Reshaping a nanobody against a haloarchaeal winged helix protein

A tyrosine stood out from the mostly helical site considered here, an aromatic ring among aspartates and glutamates. The target was a winged helix-turn-helix transcriptional regulator from Halobacteria, and the binder was a nanobody. All structures and outcomes below came from computation, and none was measured in an assay.

Target sequence: MPGEAEDNGLSDEELDLYGYVSSSKRRVSVVTALKDNPMTPKQVAESADIRLNHVSNVLSELSDEALVTCINPHRKRGRVYRLTEVGDRVSKKVIQNE

Starting nanobody: QVQLVESGGGVVQPGRSLRLSCAASGSISSINAMGWYRQAPGKQRELVASIFLKVGFTNYADSVKGRFTISRDNSKNTMYLQMNSLKPEDTAVYYCYARTVVVDSSGRRTLYYYWGQGTQVTVSS

Computed backbone of the complex, before any changes:
């Protein structure tokens, strides 16, 4: 992983995930909120101007596809989410094409 | 581990139809998505169609929209690509893929892509 040149180009294998994220305004908004920093669902809701229950559902959808991950899964409250490496690549393409 | 076997390719005239099949076996419970890529000689591989198994979301390349339909038969773990109104430009090797998500003990999710061997589709008069 470290030391690879990364040019924001898309992997051919990840085009299906790009399509999945880009098909939903909420998924786009959530990945955009996470592009720079890990966040709690409340922070995502504030950043994306989306109701918290919708954010929670989108985070679950993105986690199912390994686009986000919970850094502190043992917590009941204050869970923090970040983009995975794949999530970061997909979000960059999504943001680039906005 | 997931094994994928494509079938249904062949040589057809323009305007005709073919149906490709992709049978999945092995550790199939972790498959989250399946789909088709194609590669013509001297060209880069392109995504043709994908289906997300949990919600049924489908996506298509612009060049095939309205002509191709991806579907799945859950009871057989088989995915299909119905290709109607075939054109010479559709000539390629078609590869099915499956994407799995594996969750480790720390909760980290990792993606793996699996590929079939490819099936040739030739559209020629």
């Amino acid at each position: 992983m470290p030391g690879e040149a990364e040019d924001n180009g898309l992997s051919d294998e990840e085009l299906d995930l790009y399509g999945y994220v880009s098909s939903s305004k909420r998924r786009v908004s959530v990945v955009t909120a996470l592009k720079d920093n890990p966040m709690t669902p409340k922070q995502v809701a504030e950043s994306a101007d989306i109701r918290l229950n919708h954010v929670s559902n989108v985070l679950s959808e993105l986690s199912d596809e390994a686009l986000v991950t919970c850094i502190n899964p043992h917590r009941k409250r204050g869970r923090v989410y970040r983009l995975t490496e794949v999530g970061d690549r997909v979000s960059k393409k999504v943001i680039q094409n906005e | 581990q997931v094994q994928l076997v494509e079938s249904g390719g062949g040589v057809v005239q323009p305007g005709r139809s073919l149906r490709l099949s992709c049978a999945a076996s092995g550790s199939i419970s972790s498959i989250n998505a399946m789909g088709w890529y194609r590669q013509a000689p001297g060209k880069q591989r392109e995504l043709v169609a994908s289906i997300f198994l949990k919600v049924g979301f489908t996506n298509y390349a612009d060049s095939v929209k309205g002509r191709f339909t991806i579907s799945r038969d859950n009871s057989k773990n088989t995915m299909y690509l119905q290709m109607n109104s075939l054109k010479p430009e559709d000539t390629a090797v078609y590869y099915c893929y499956a994407r799995t998500v594996v969750v480790d003990s720390s909760g980290r999710r990792t993606l793996y892509y699996y590929w079939g061997q490819g099936t040739q589709v030739t559209v020629s008069s």

Residues are numbered sequentially along each chain, not by an antibody scheme. Each variant was built on and compared with the template, the best design up to that point.

The first variant, V55F in CDR2, was predicted to impair binding severely. The binder's valine had rested against the target's tyrosine, Y20, and with phenylalanine no reliable complex emerged. The ring was probably too large for that space.

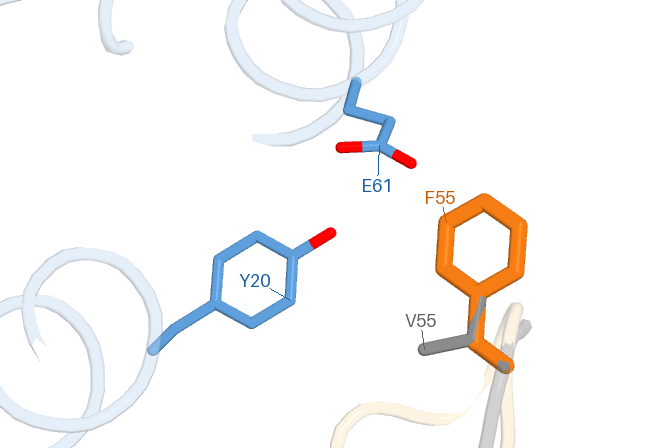
V55F overlaid on the template's pose near target Y20 and E61, with the old side chain gray, the new one orange and target residues blue. The close-ups each come from a single predicted structure, whose polar contacts are dashed; the text counts only contacts that most of the models share.

F52S, V55T and V101I together came out far behind in the prediction, with no dependable pose. The binder's F52 had lain across target D16, L17, Y20 and E65, while V101 in CDR3 only grazed D64 and A66. Losing the F52 ring was a plausible cause, though it was not tested alone.

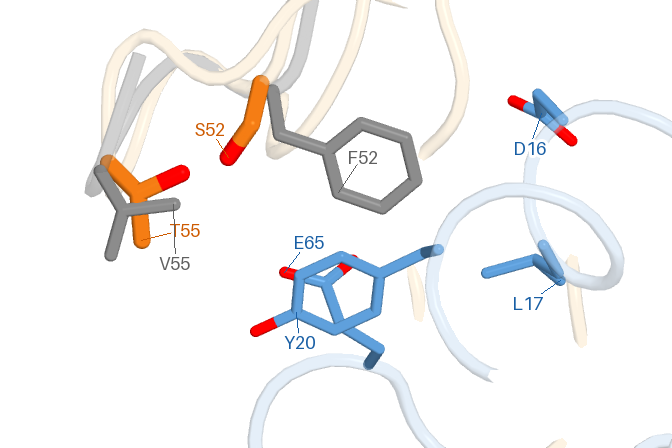
F52S and V55T overlaid on the template's pose, with target D16, L17, Y20 and E65.

N32T in CDR1 was computed to be favorable. Asparagine had hydrogen-bonded to the backbone of target D64, whereas threonine bonded to E65, whose carboxylate is a natural partner for a hydroxyl. The binder's V101 also settled against target A66, although its R109 lost a hydrogen bond to S63. This variant became the template.

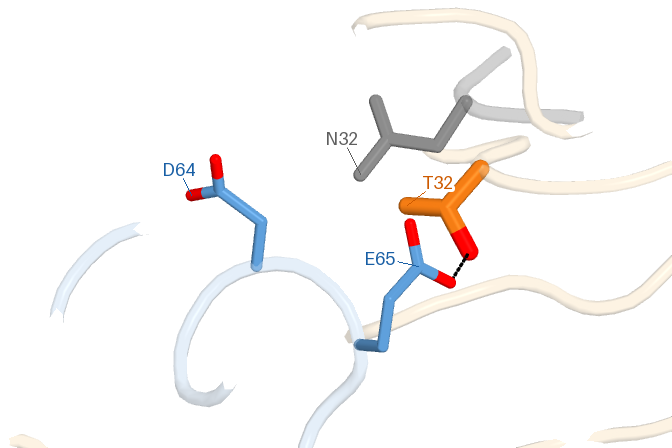
N32T beside target D64 and E65.

With F52W, K54R and Y112H, computed binding went down sharply. Tryptophan touched the same target residues as phenylalanine had, arginine kept lysine's salt bridge to D64 while reaching S60 and E61, and position 112 stayed out of contact. The nanobody shifted, however. Its R45, S50 and N59 found new polar partners, but its framework Y37 lost hydrogen bonds to the backbone of target D12 and E13, and its Y97 lost its bond to D16. The new contacts apparently did not compensate.

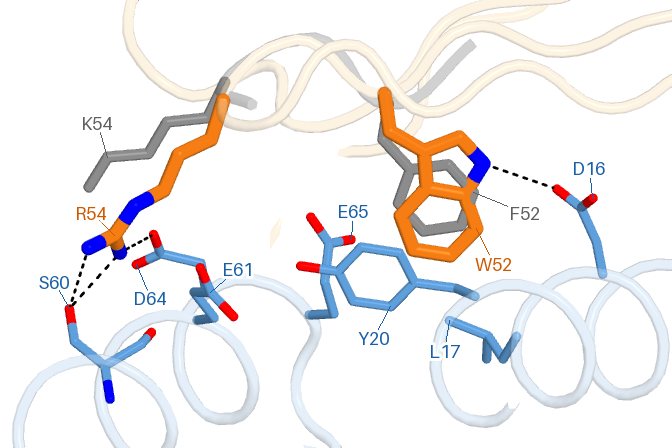
F52W and K54R among target D16, L17, Y20, S60, E61, D64 and E65.

Combining T32S, N59Q and L111I greatly reduced predicted binding and left the pose uncertain. In the template, T32 bonded to target E65, N59 brushed G19, and L111 leaned on A66 and V86. Each mutation was chemically conservative, and their effects could not be separated.

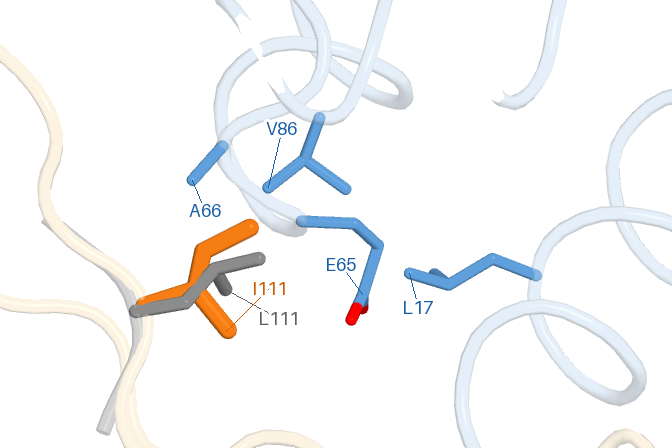
L111I overlaid on the template's pose near target L17, E65, A66 and V86.

R108D in CDR3 left predicted binding essentially unchanged. The arginine had sat near the target's R82, a like charge, but aspartate formed no lasting contact in its place. Any relief of repulsion seemed too small to matter, and the mutation was not kept.

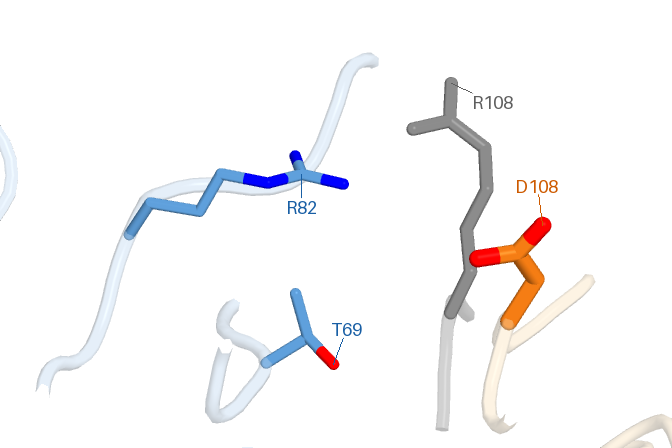
R108D with target T69 and R82.

S105D, in the same loop, came out about level in the prediction. Neither serine nor aspartate held a contact with the target, so the template stayed as it was.

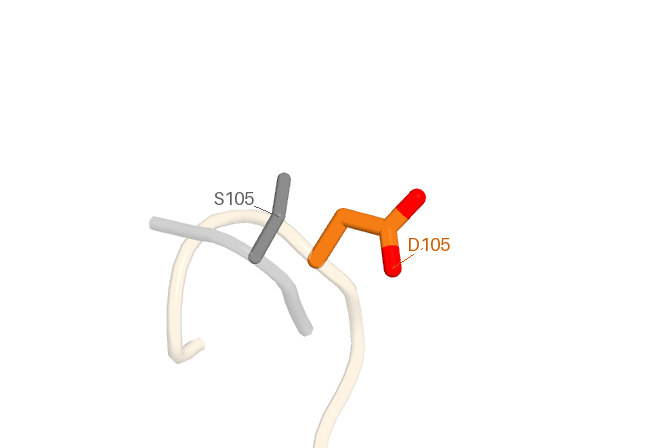
S105D, with no target residue close enough to be drawn.

F52W alone was computed to be strongly unfavorable. Phenylalanine had fitted among target D16, L17, Y20 and E65, but tryptophan gave no trustworthy pose. The larger indole probably overfilled this spot, and it may have accounted for the earlier setback with K54R and Y112H.

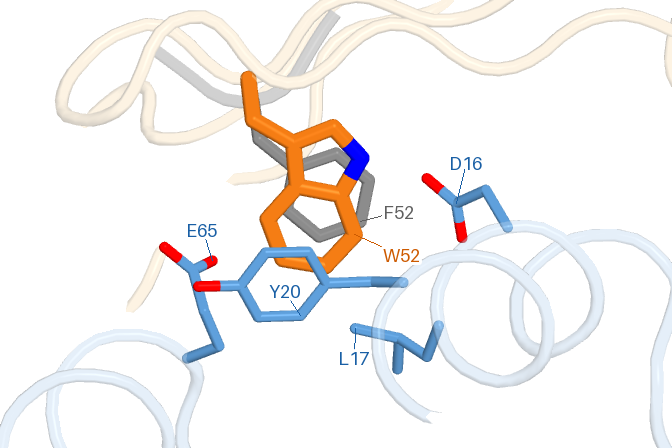
F52W with target D16, L17, Y20 and E65.

F57L, R99D and Y113F were together predicted to impair binding heavily, and no stable placement was found. The binder's F57 had covered target G19, Y20 and S23, and its Y113 had lain against E13. Its R99 had formed salt bridges with D16 and E65, so an aspartate there would face acids, making charge repulsion a likely contributor.

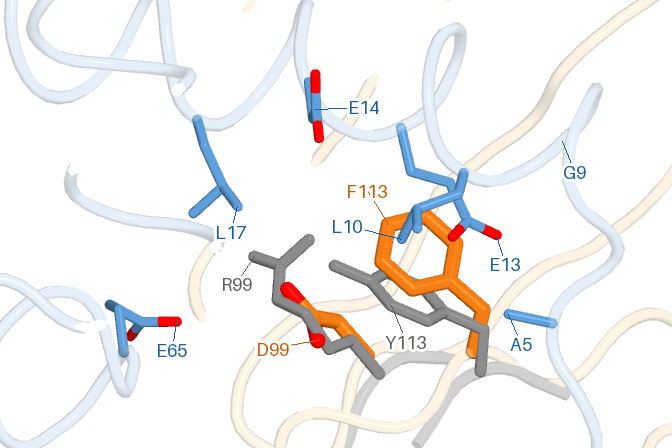
Y113F and R99D overlaid on the template's pose near target E13, E14, L17 and E65.

For A33M in CDR1, predicted binding fell steeply. Alanine had made no steady contact, while methionine reached target D16, and the binder's Y37 lost its hydrogen bond to the E13 backbone. The greasy side chain may have crowded an aspartate better served by polar partners.

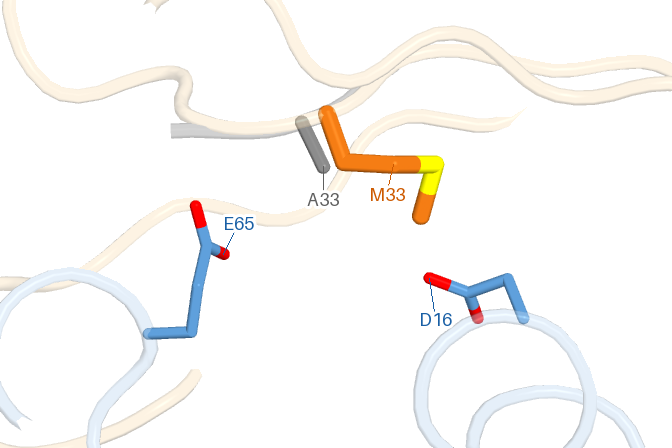
A33M near target D16 and E65.

R99S on its own came out far behind in the prediction, without a credible complex. Serine could neither replace arginine's salt bridges to target D16 and E65 nor match its reach along L17. This suggested that the site needed a long, positive side chain here, beyond merely avoiding a negative one.

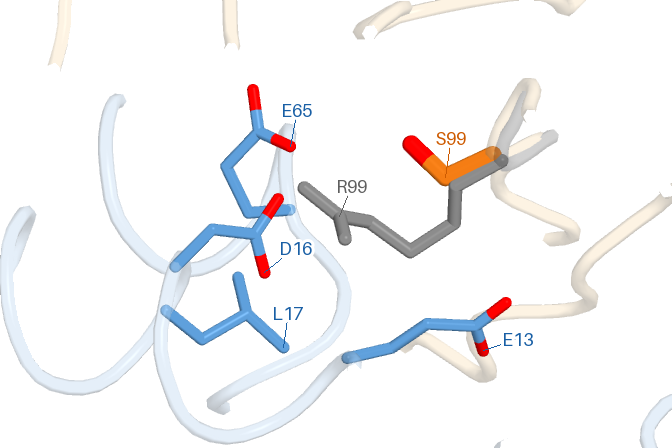
R99S overlaid on the template's pose, with target E13, D16, L17 and E65.

F57D in CDR2 was predicted to improve binding. Aspartate gave up the ring's contacts with target G19 and S23, but still touched Y20 and formed a salt bridge with R27. The binder's V55 now met E61 and its N59 met G19, although Y37 lost its bond to the E13 backbone. An acid probably suited this edge of a largely acidic site because it faced an arginine. F57D joined N32T in the template.

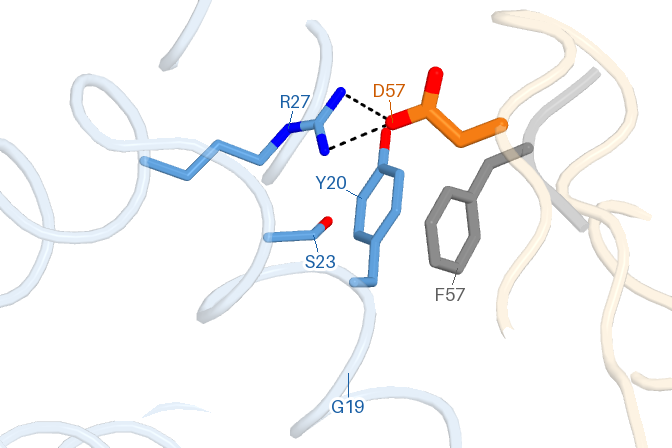
F57D with target G19, Y20, S23 and R27.

S50R sent computed binding down by a wide margin. Serine had only skimmed target D16, and with arginine the nanobody found no convincing pose. Although the charge complemented D16, there was probably no room for so long a side chain.

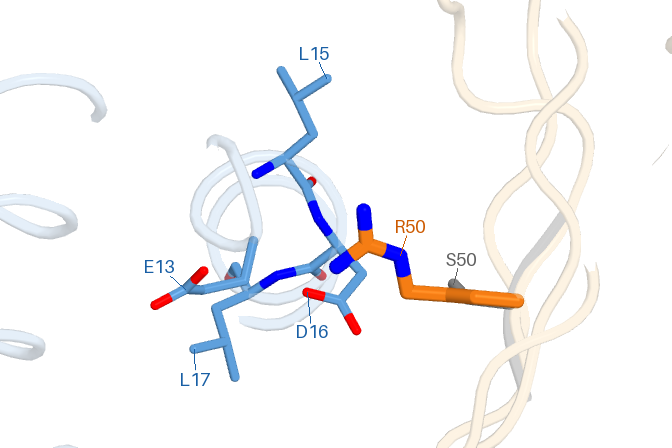
S50R overlaid on the template's pose near target E13, L15, D16 and L17.

The combination of N59S, R99M and V101Y was computed to be highly unfavorable, and the pose was unresolved. The binder's N59 had contacted target G19, and its V101 had contacted E65 and A66. Methionine kept much of R99's length but lacked the charge for D16 and E65, a possible explanation that the accompanying mutations left unproven.

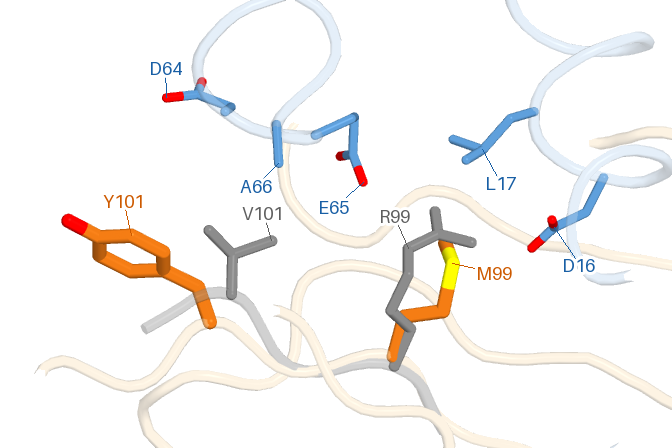
R99M and V101Y overlaid on the template's pose, with target D16, L17, D64, E65 and A66.

Predicted binding was much reduced by R99Q, V101T and Y112A, again with no reliable complex. Threonine put a hydroxyl where valine had met target E65 and A66, and Y112 had no steady contact to lose. Glutamine can donate hydrogen bonds but cannot form salt bridges, so the result fitted a need for charge at position 99 without isolating it.

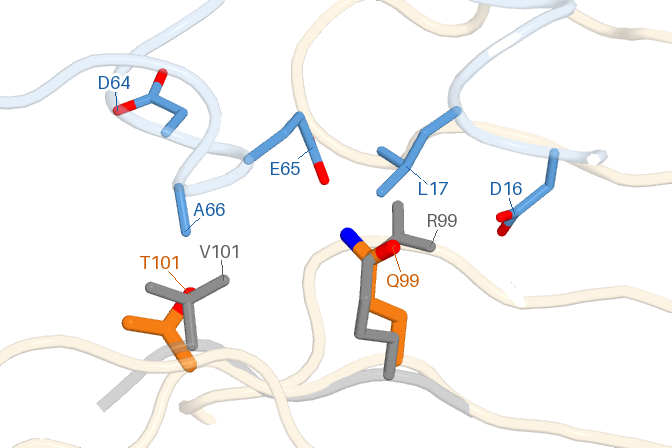
R99Q and V101T overlaid on the template's pose, with target D16, L17, D64, E65 and A66.

V55T, R108N and L111P came out ahead in the prediction. Threonine, similar in shape to valine, kept the contacts with target Y20 and E61, and position 108 remained clear of the target. Proline left V86 and only grazed A66. The pose shifted, with the binder's T32 and R99 packing against E65 and R99 also bonding to its backbone. R99 lost its salt bridge to D16, while V101 no longer packed on A66, nor R109 on S63. A closer fit around E65 may have explained the gain, but no single mutation could be credited. All three entered the template.

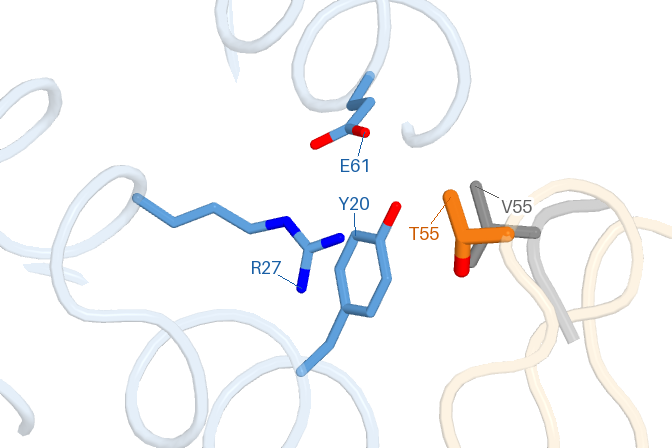
V55T with target Y20, R27 and E61.

V101Y alone was predicted to impair binding. Valine had nestled against target E65, whereas tyrosine made no steady contact. The binder's K54 and R109 gained contacts with D64, and its P111 with V86, but T32 no longer packed on E65 and R109 lost a hydrogen bond to S63. The bulky ring seemed to disturb the fit around E65.

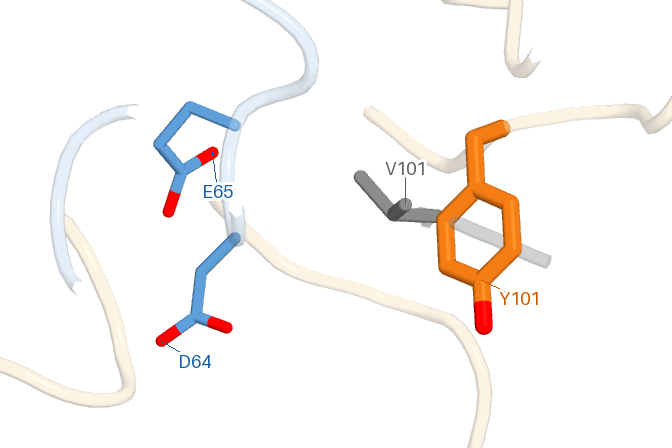
V101Y beside target D64 and E65.

The best design overall carried N32T, V55T, F57D, R108N and L111P. It had a confidently modelled interface, and its predicted binding was far better than that of the starting nanobody.

Final nanobody: QVQLVESGGGVVQPGRSLRLSCAASGSISSITAMGWYRQAPGKQRELVASIFLKTGDTNYADSVKGRFTISRDNSKNTMYLQMNSLKPEDTAVYYCYARTVVVDSSGNRTPYYYWGQGTQVTVSS

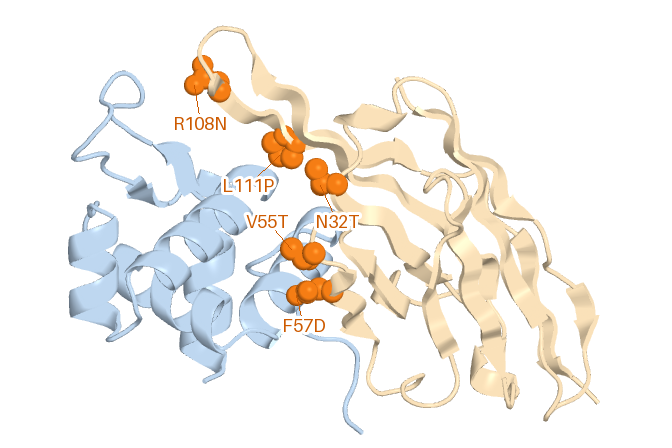
The final complex, with the target pale blue, the binder pale orange and side chains that differ from the start as orange spheres.

For this target, the predictions favored a binder with phenylalanine at 52, lying across target D16, L17, Y20 and E65, and arginine at 99, paired with E65. Every variant that replaced either fell far behind. They also favored threonine at 32 to bond with E65, a compact valine at 101 beside it, a small branched residue at 55 against Y20, and aspartate at 57 facing R27. The binder's Y37 and R45 held target D12, Y97 and Y113 bonded to D16, K54 paired with D64, and R109 bonded to S63, though none of these was tested alone. Added bulk at binder positions 33, 50, 52, 55 and 101 was disfavored, even when it brought a new contact or a complementary charge, while acids at the peripheral positions 105 and 108 offered no predicted benefit.